# Mutating an antibody Fv against a DUF982 protein

The target is a DUF982 domain-containing protein from Hyphomicrobiales.

Target sequence: MTGSSRFEKPVVVQVSRHSSERVVFDVNDASNILLRHLHRQTAKRKAAMDACLQVLRGEAHPPVARRAFVAAALEAKILRSD

Starting Fv, with the heavy chain (HC) and light chain (LC) each numbered sequentially: VH: QVQLQESGPGLVKPSETLSLTCTVSGFSDDIVSRHWVRQAPGKGLEWLGVIFGGGETIYNTPFTSRLTISVDTSKNQFSLKLSSVTAADTAVYYCAREDWDALLHWGQGTLVTVSS VL: EIVLTQSPDFQSVTPKEKVTITCRASQSVGRLLHWYQQKPDQSPKLLIKHASQSVSGIPSRFSGSGSGTDFTLTINSLEAEDAATYYCQQSSVLLWTFGQGTKLEIK

Here is the predicted structure of the unmutated complex.
């Protein structure tokens, strides 16, 4: 199930300076970050959510969601490595 | 101080739609995740689903075809609709608000009985 | 779906004793596991979040531990008012789940 949603390379984020880094291995992890920790309703957040949902439905491939997630994470200033 | 209150009919006929509203007071709900949880008499807690600040919804697998969660930010309310109910849907229904991955604020719960 | 299995299902307890309740996840949830108390005819109340983080207003006799798949809720020096049903819940994946519950009764 999660194997088809796996990113080719993990993305590392830190939601706040008081939390440990979180490693994002797949579209499910990315969706969790987007939904629960990115509070601003920006165009990049929406694009990332749409891409993640498309992958979960089998309508897109994980690299599409990964790129959109990285853009949203960078905008939110939580990106640590990609 | 955040308070949640469920409202709606306590009796619903089989095959009809169960409809509940949760009214939130003491806080704006525009960015907070809003959940529904139910508990059949004498049974455990069952997570039904969530609506996020952006309007995205996630429903527990058994309910994906029957459940709709929606929000009315102008009234600081969110709603549950569960279609095609049977006696198995008799339960206490709770609304709850997420705070950092956990359900901190809960309504008092409302019993909905599905009966002819 | 992540299944949470609690042990025991029921326990009769004596006040002032130490009580331990366990929760085992079918796959790792990291530290994204939370504990709730539900007294008869009341709504659930959050006790512990993120495996071991205290919640404001909760008596210090409640503590949590664990990570990954094995978690423990401990009540040090049980009070009579602690008779309730306890649930674990994971938020590691989009589909949240609760454990089946552990009922504590006063002996």
């Amino acid at each position: 199930m999660t194997g088809s949603s796996r990113f080719e390379k993990p993305v590392v984020v830190q939601v706040s300076r008081h939390s440990s880094e979180r490693v994002v291995f797949d579209v499910n992890d990315a969706s969790n970050i987007l939904l629960r920790h990115l509070h601003r309703q920006t165009a990049k957040r929406k694009a990332a959510m749409d891409a993640c949902l498309q992958v979960l439905r089998g309508e897109a491939h994980p690299p599409v969601a990964r790129r959109a997630f990285v853009a949203a994470a960078l905008e939110a200033k939580i990106l640590r490595s990609d | 101080q955040v308070q949640l209150q469920e409202s709606g009919p306590g009796l619903v006929k089989p095959s009809e739609t169960l409809s509940l509203t949760c009214t939130v007071s003491g806080f704006s709900d525009d960015i907070v995740s809003r959940h529904w949880v139910r508990q059949a008499p004498g049974k455990g807690l069952e997570w039904l689903g969530v609506i996020f600040g952006g309007g995205e919804t996630i429903y527990n697998t058994p309910f994906t075809s029957r459940l709709t969660i929606s929000v009315d930010t102008s009234k600081n309310q969110f709603s549950l609709k569960l279609s095609s109910v049977t006696a198995a849907d008799t339960a206490v229904y709770y609304c709850a608000r997420e705070d950092w991955d956990a359900l901190l604020h809960w309504g008092q719960g409302t019993l909905v009985t599905v009966s002819s | 779906e992540i299944v949470l299995t609690q042990s025991p299902d029921f326990q009769s307890v004596t006040p002032k004793e130490k009580v331990t309740i366990t929760c085992r996840a079918s796959q790792s949830v990291g530290r994204l596991l939370h504990w709730y108390q539900q007294k008869p005819d009341q709504s659930p109340k959050l006790l512990i979040k993120h495996a071991s983080q205290s919640v404001s207003g909760i008596p210090s006799r409640f503590s949590g531990s664990g990570s990954g798949t094995d978690f423990t809720l401990t009540i040090n020096s049980l009070e009579a008012e602690d008779a309730a049903t306890y649930y674990c819940q994971q938020s590691s994946v989009l589909l949240w789940t609760f454990g089946q519950g552990t009922k504590l009764e006063i002996k």

Every structure and binding outcome here is predicted by computation, and none is measured.

## Step 1

Problem: Consider E to Q at HC position 98 with L to T at LC position 94. In the starting design, our first parent, HC E98 forms a salt bridge with target R36, and LC L94 rests against target N32 and L35. Does the pair raise, lower, or preserve predicted binding?

Solution: It lowers it, and the parent stays. The variant cannot be placed reliably on the target. Losing the charge that pairs with R36 is a plausible cause, but the two mutations are not separated here.

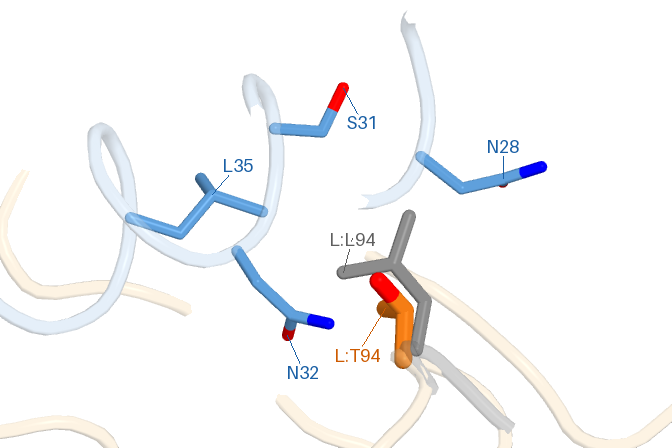
L to T at LC position 94, laid onto the parent's pose, with the old side chain gray, the new one orange, and target N28, S31, N32 and L35 blue. The close-ups each come from a single predicted structure, whose polar contacts are dashed; only those that persist from model to model count as bonds in the text.

## Step 2

Problem: HC G54 lightly brushes target Q41 and R45. Is the variant with G to H at HC position 54 predicted to bind worse than the parent?

Solution: Yes, it is worse, and it is dropped. No dependable binding arrangement emerges. The loop may need glycine's small size or backbone freedom here.

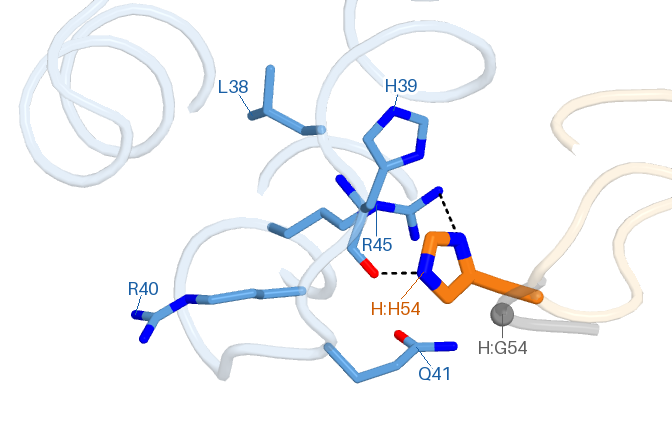
G to H at HC position 54, with target H39, Q41 and R45.

## Step 3

Problem: HC E98 pairs with target R36, and LC W96 lies against the same arginine. After E to R at HC position 98 and W to Y at LC position 96, is the binder expected to attach better?

Solution: No, it is expected to attach less well, and the parent stays. Its placement is uncertain. An arginine facing R36 would probably repel it, though the smaller ring at LC 96 may also matter.

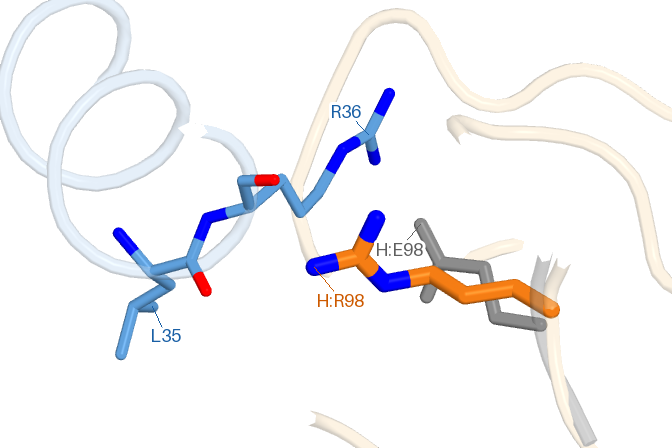
E to R at HC position 98, laid onto the parent's pose, with target L35 and R36.

## Step 4

Problem: Consider W to F at HC position 100 with G to R at LC position 30. HC W100 sits against target V15 and H37, while LC G30 has no stable contact. Does the pair raise, lower, or preserve predicted binding?

Solution: It raises it, and this variant becomes the parent. LC R30 makes a salt bridge with target D29, while HC F100 only grazes target R22. The binder shifts, bringing LC V93 against target N28. LC S92 loses its backbone hydrogen bond to target N32, and LC L94 and W96 lose their packing against target N32 and R36, respectively. The new charge pair may outweigh these losses, but either mutation could contribute.

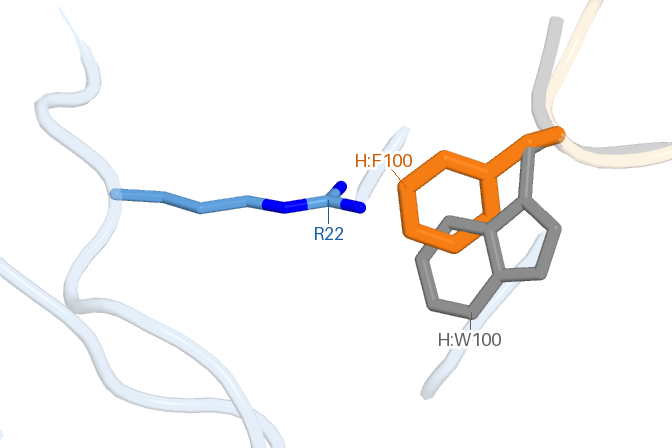
W to F at HC position 100, with the old binder laid onto the new pose near target R22.

## Step 5

Problem: HC I58 makes only glancing contact with target L35. Is the variant with I to M at HC position 58 predicted to bind worse?

Solution: No, it is about equivalent, and the parent stays. HC M58 finds no lasting contact. As the binder shifts, HC D101 pairs with target R22, LC R30 meets target F25 and LC L94 regains target N32, while LC V93 leaves target N28. HC 58 appears to be peripheral.

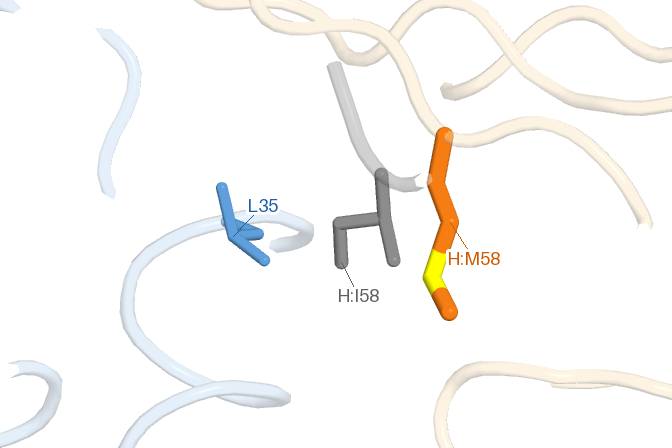
I to M at HC position 58, with target L35.

## Step 6

Problem: HC E98 still holds its salt bridge with target R36. After E to Q at HC position 98 alone, does the modelled binder attach better?

Solution: No, it is predicted to attach far less well, and the mutation is dropped. No trustworthy placement is found. Glutamine keeps roughly glutamate's shape without its charge, which suggests that the charge is what counts opposite R36.

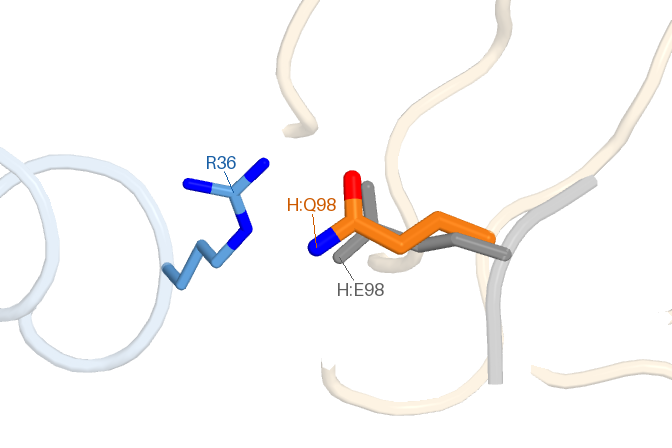
E to Q at HC position 98, laid onto the parent's pose, with target R36.

## Step 7

Problem: Consider F to G at HC position 52, where the ring covers L35 and R36 on a target helix. Does it raise, lower, or preserve predicted binding?

Solution: It lowers it, so F52 stays. Glycine scarcely reaches L35, and the binder shifts. HC S33 hydrogen-bonds to the backbone of target L35, the HC G53 backbone bonds to target Q41, and HC E56 trades packing against target L35 for M49. These gains apparently cannot replace the ring's nonpolar surface.

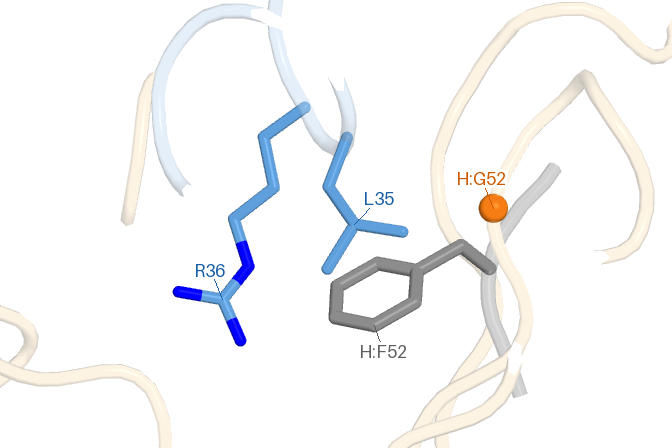
F to G at HC position 52, with target L35 and R36.

## Step 8

Problem: HC F100 just skims target R22. Is the variant with F to I at HC position 100 predicted to bind worse than the parent?

Solution: No, it is better, and it becomes the parent. HC I100 only brushes target H37, but the binder resettles. The backbones of HC I31 and G54 hydrogen-bond to target H39 and Q41, respectively, and HC D101 forms a salt bridge with target R22. LC V93 and L94 give up packing against target N28 and S31. The smaller side chain may let the heavy-chain loops seat more closely.

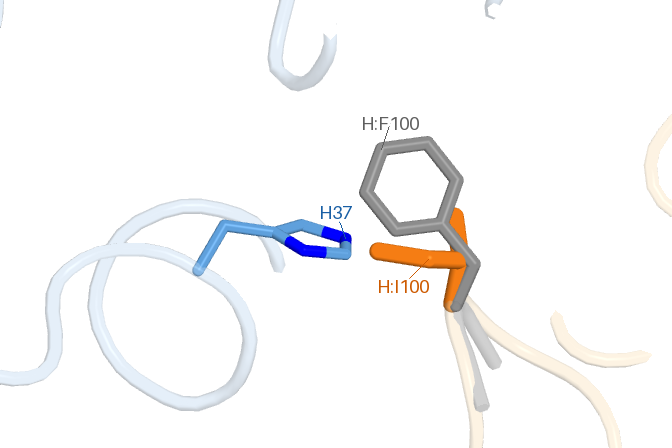
F to I at HC position 100, with the old binder laid onto the new pose near target H37.

## Step 9

Problem: LC R30 now hydrogen-bonds to the backbone of target V23, lies against F25 and pairs with D29. After R to N at LC position 30, is the binder expected to attach better?

Solution: No, the prediction is weaker attachment, and R30 stays. Asparagine keeps no consistent contact, probably because it lacks both arginine's reach and its charge.

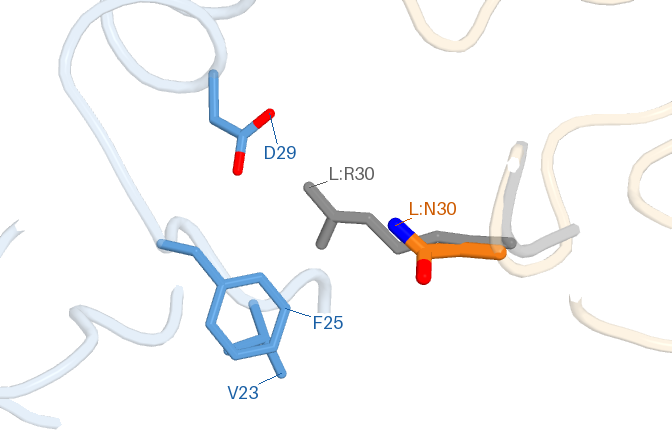
R to N at LC position 30, with target V23, F25 and D29.

## Step 10

Problem: Consider V to D at LC position 93, where valine grazes target N32 and R36. Does it raise, lower, or preserve predicted binding?

Solution: It roughly preserves it, and the parent stays. Aspartate touches the same residues just as faintly. Merely putting a negative charge near R36 seems to add little.

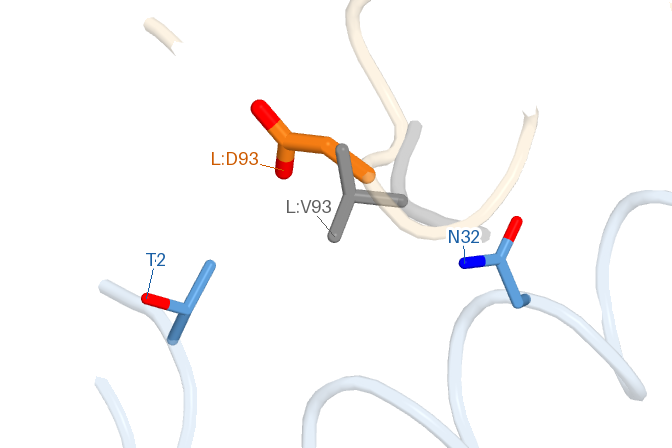
V to D at LC position 93, with target T2 and N32.

## Step 11

Problem: The HC G54 backbone bonds to target Q41, and LC R30 engages target V23, F25 and D29. Is the variant with G to D at HC position 54 and R to G at LC position 30 predicted to bind worse?

Solution: Yes, it is far worse, and both mutations are dropped. The complex has no reliable arrangement. Other substitutions at each position hurt on their own, so both may contribute, in unknown shares.

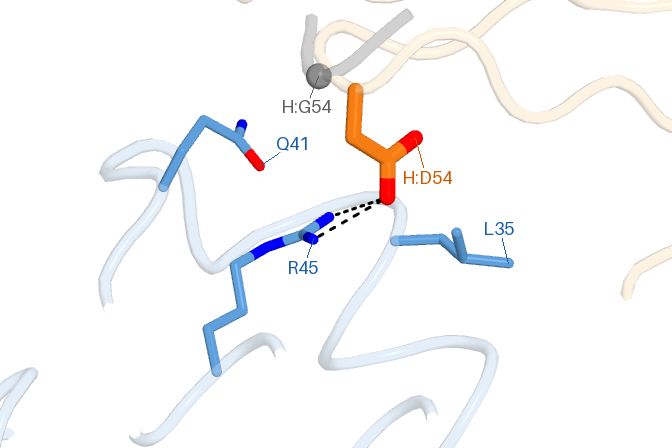
G to D at HC position 54, with target L35, Q41 and R45.

## Step 12

Problem: HC S33 has no persistent contact with the target. After S to N at HC position 33, does the modelled binder attach better?

Solution: Yes, it is predicted to attach better, and it becomes the parent. HC N33 hydrogen-bonds to target H39 and to the backbone of target R36, while HC D101 loses a hydrogen bond to target H37. The longer amide side chain likely reaches partners that serine cannot hold.

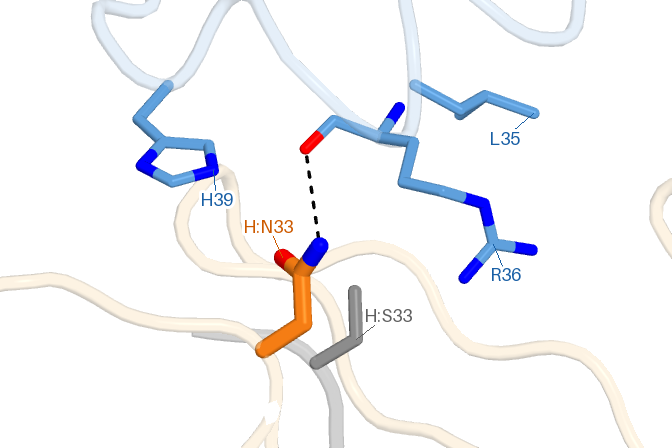
S to N at HC position 33, with target L35, R36 and H39.

## Step 13

Problem: HC G54 still bonds through its backbone to target Q41. Is the variant with G to E at HC position 54 predicted to bind worse?

Solution: Yes, it is worse, and G54 stays. Glutamate leans against Q41 in place of the hydrogen bond, and HC D101 regains its bond to target H37. As with histidine, a side chain may crowd or strain this part of the loop.

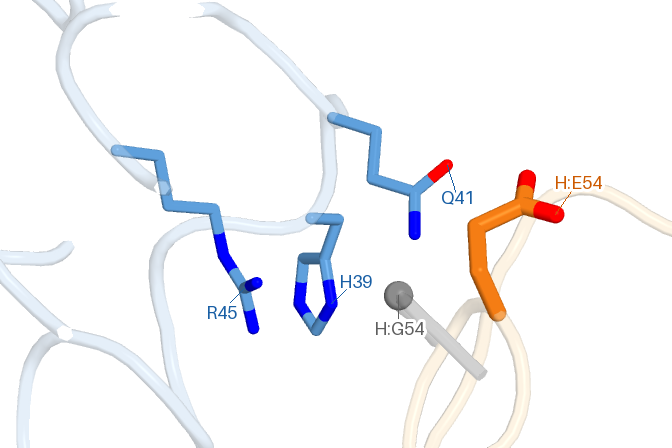
G to E at HC position 54, with target H39, Q41 and R45.

## Step 14

Problem: Consider G to D at HC position 53, where glycine lightly touches target H39. Does it raise, lower, or preserve predicted binding?

Solution: It roughly preserves it, and the parent stays. Aspartate also only brushes H39. HC D101 gains the bond to target H37, while HC G54 loses its bond to target Q41. The same exchange occurs in step 13, so that lost bond alone probably does not explain the cost of replacing G54.

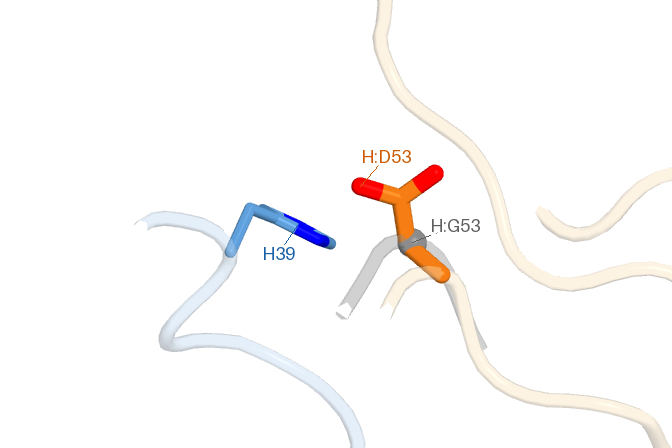
G to D at HC position 53, with target H39.

## Step 15

Problem: HC F52 lies across target L35 and R36. After F to W at HC position 52, is the binder expected to attach better?

Solution: No, it is expected to attach far less well, and F52 stays. Tryptophan covers the same residues, but HC E98 loses its salt bridge and packing with R36, and LC W96 loses its packing there too. The backbones of LC S91 and V93 bond to R36 instead. The larger ring seems to steer this arginine away from its charged partner.

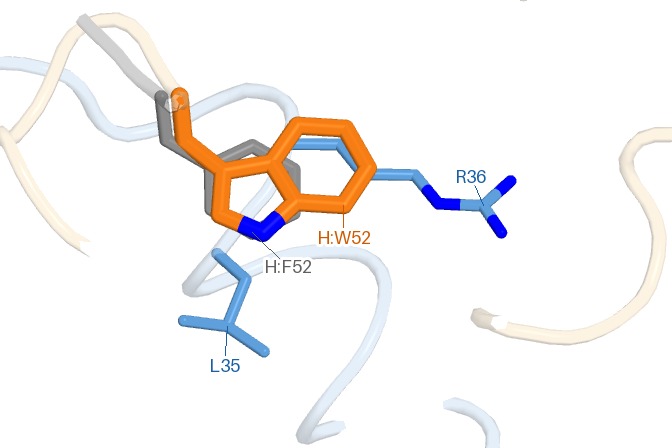
F to W at HC position 52, with target L35 and R36.

## Step 16

Problem: In the current parent, HC I100 rests against target V15. Is the variant with I to V at HC position 100 predicted to bind worse?

Solution: No, it is about equivalent, and I100 stays. Valine makes light contact with target V15, S16, R22 and H37, and HC D101 regains its bond to H37. Either branched side chain appears to fit.

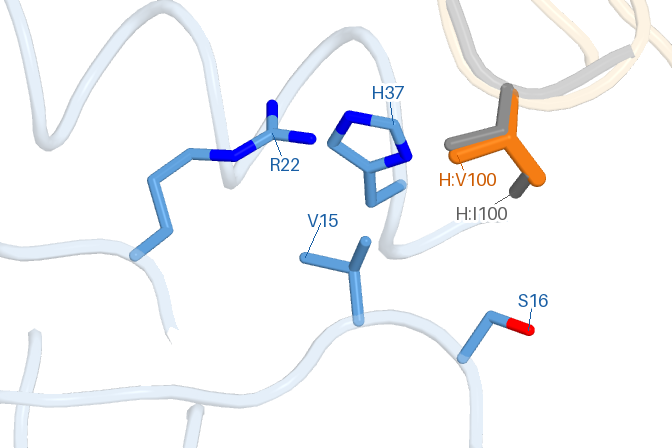
I to V at HC position 100, with target V15, S16, R22 and H37.

## What the predictions favor

The best design comes from step 12 and is predicted to bind far better than the start, with a confidently modelled interface. It carries S to N at HC position 33, W to I at HC position 100 and G to R at LC position 30.

Final Fv: VH: QVQLQESGPGLVKPSETLSLTCTVSGFSDDIVNRHWVRQAPGKGLEWLGVIFGGGETIYNTPFTSRLTISVDTSKNQFSLKLSSVTAADTAVYYCAREDIDALLHWGQGTLVTVSS VL: EIVLTQSPDFQSVTPKEKVTITCRASQSVRRLLHWYQQKPDQSPKLLIKHASQSVSGIPSRFSGSGSGTDFTLTINSLEAEDAATYYCQQSSVLLWTFGQGTKLEIK

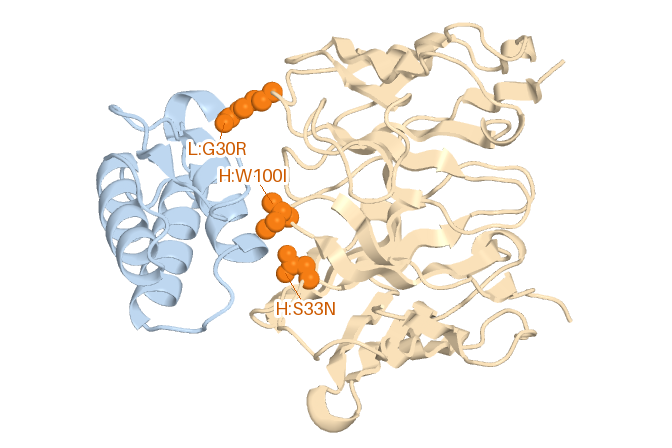
The whole final complex, with the target pale blue, the binder pale orange and side chains that differ from the start as orange spheres.

The predictions favor an interface centered on target L35 and R36, with a negative charge at HC 98 and a ring of phenylalanine's size at HC 52. LC W96 flanks R36, LC S92 and L94 meet target N32, and HC E56 pairs with target R45, though none of these four is tested alone.

Around this center, they favor a long, positive arginine at LC 30 for target V23, F25 and D29, and an asparagine amide at HC 33 for target H39 and the R36 backbone. Isoleucine or valine suits HC 100, near target V15, while neighboring HC D101 pairs with target R22. Glycine is preferred at HC 54, beside target Q41.

They disfavor removing the negative charge at HC 98, deleting or enlarging the ring at HC 52, shortening LC R30 to a neutral residue, and adding bulk at HC 54. The substitutions tried at HC 53, HC 58 and LC 93 make little predicted difference.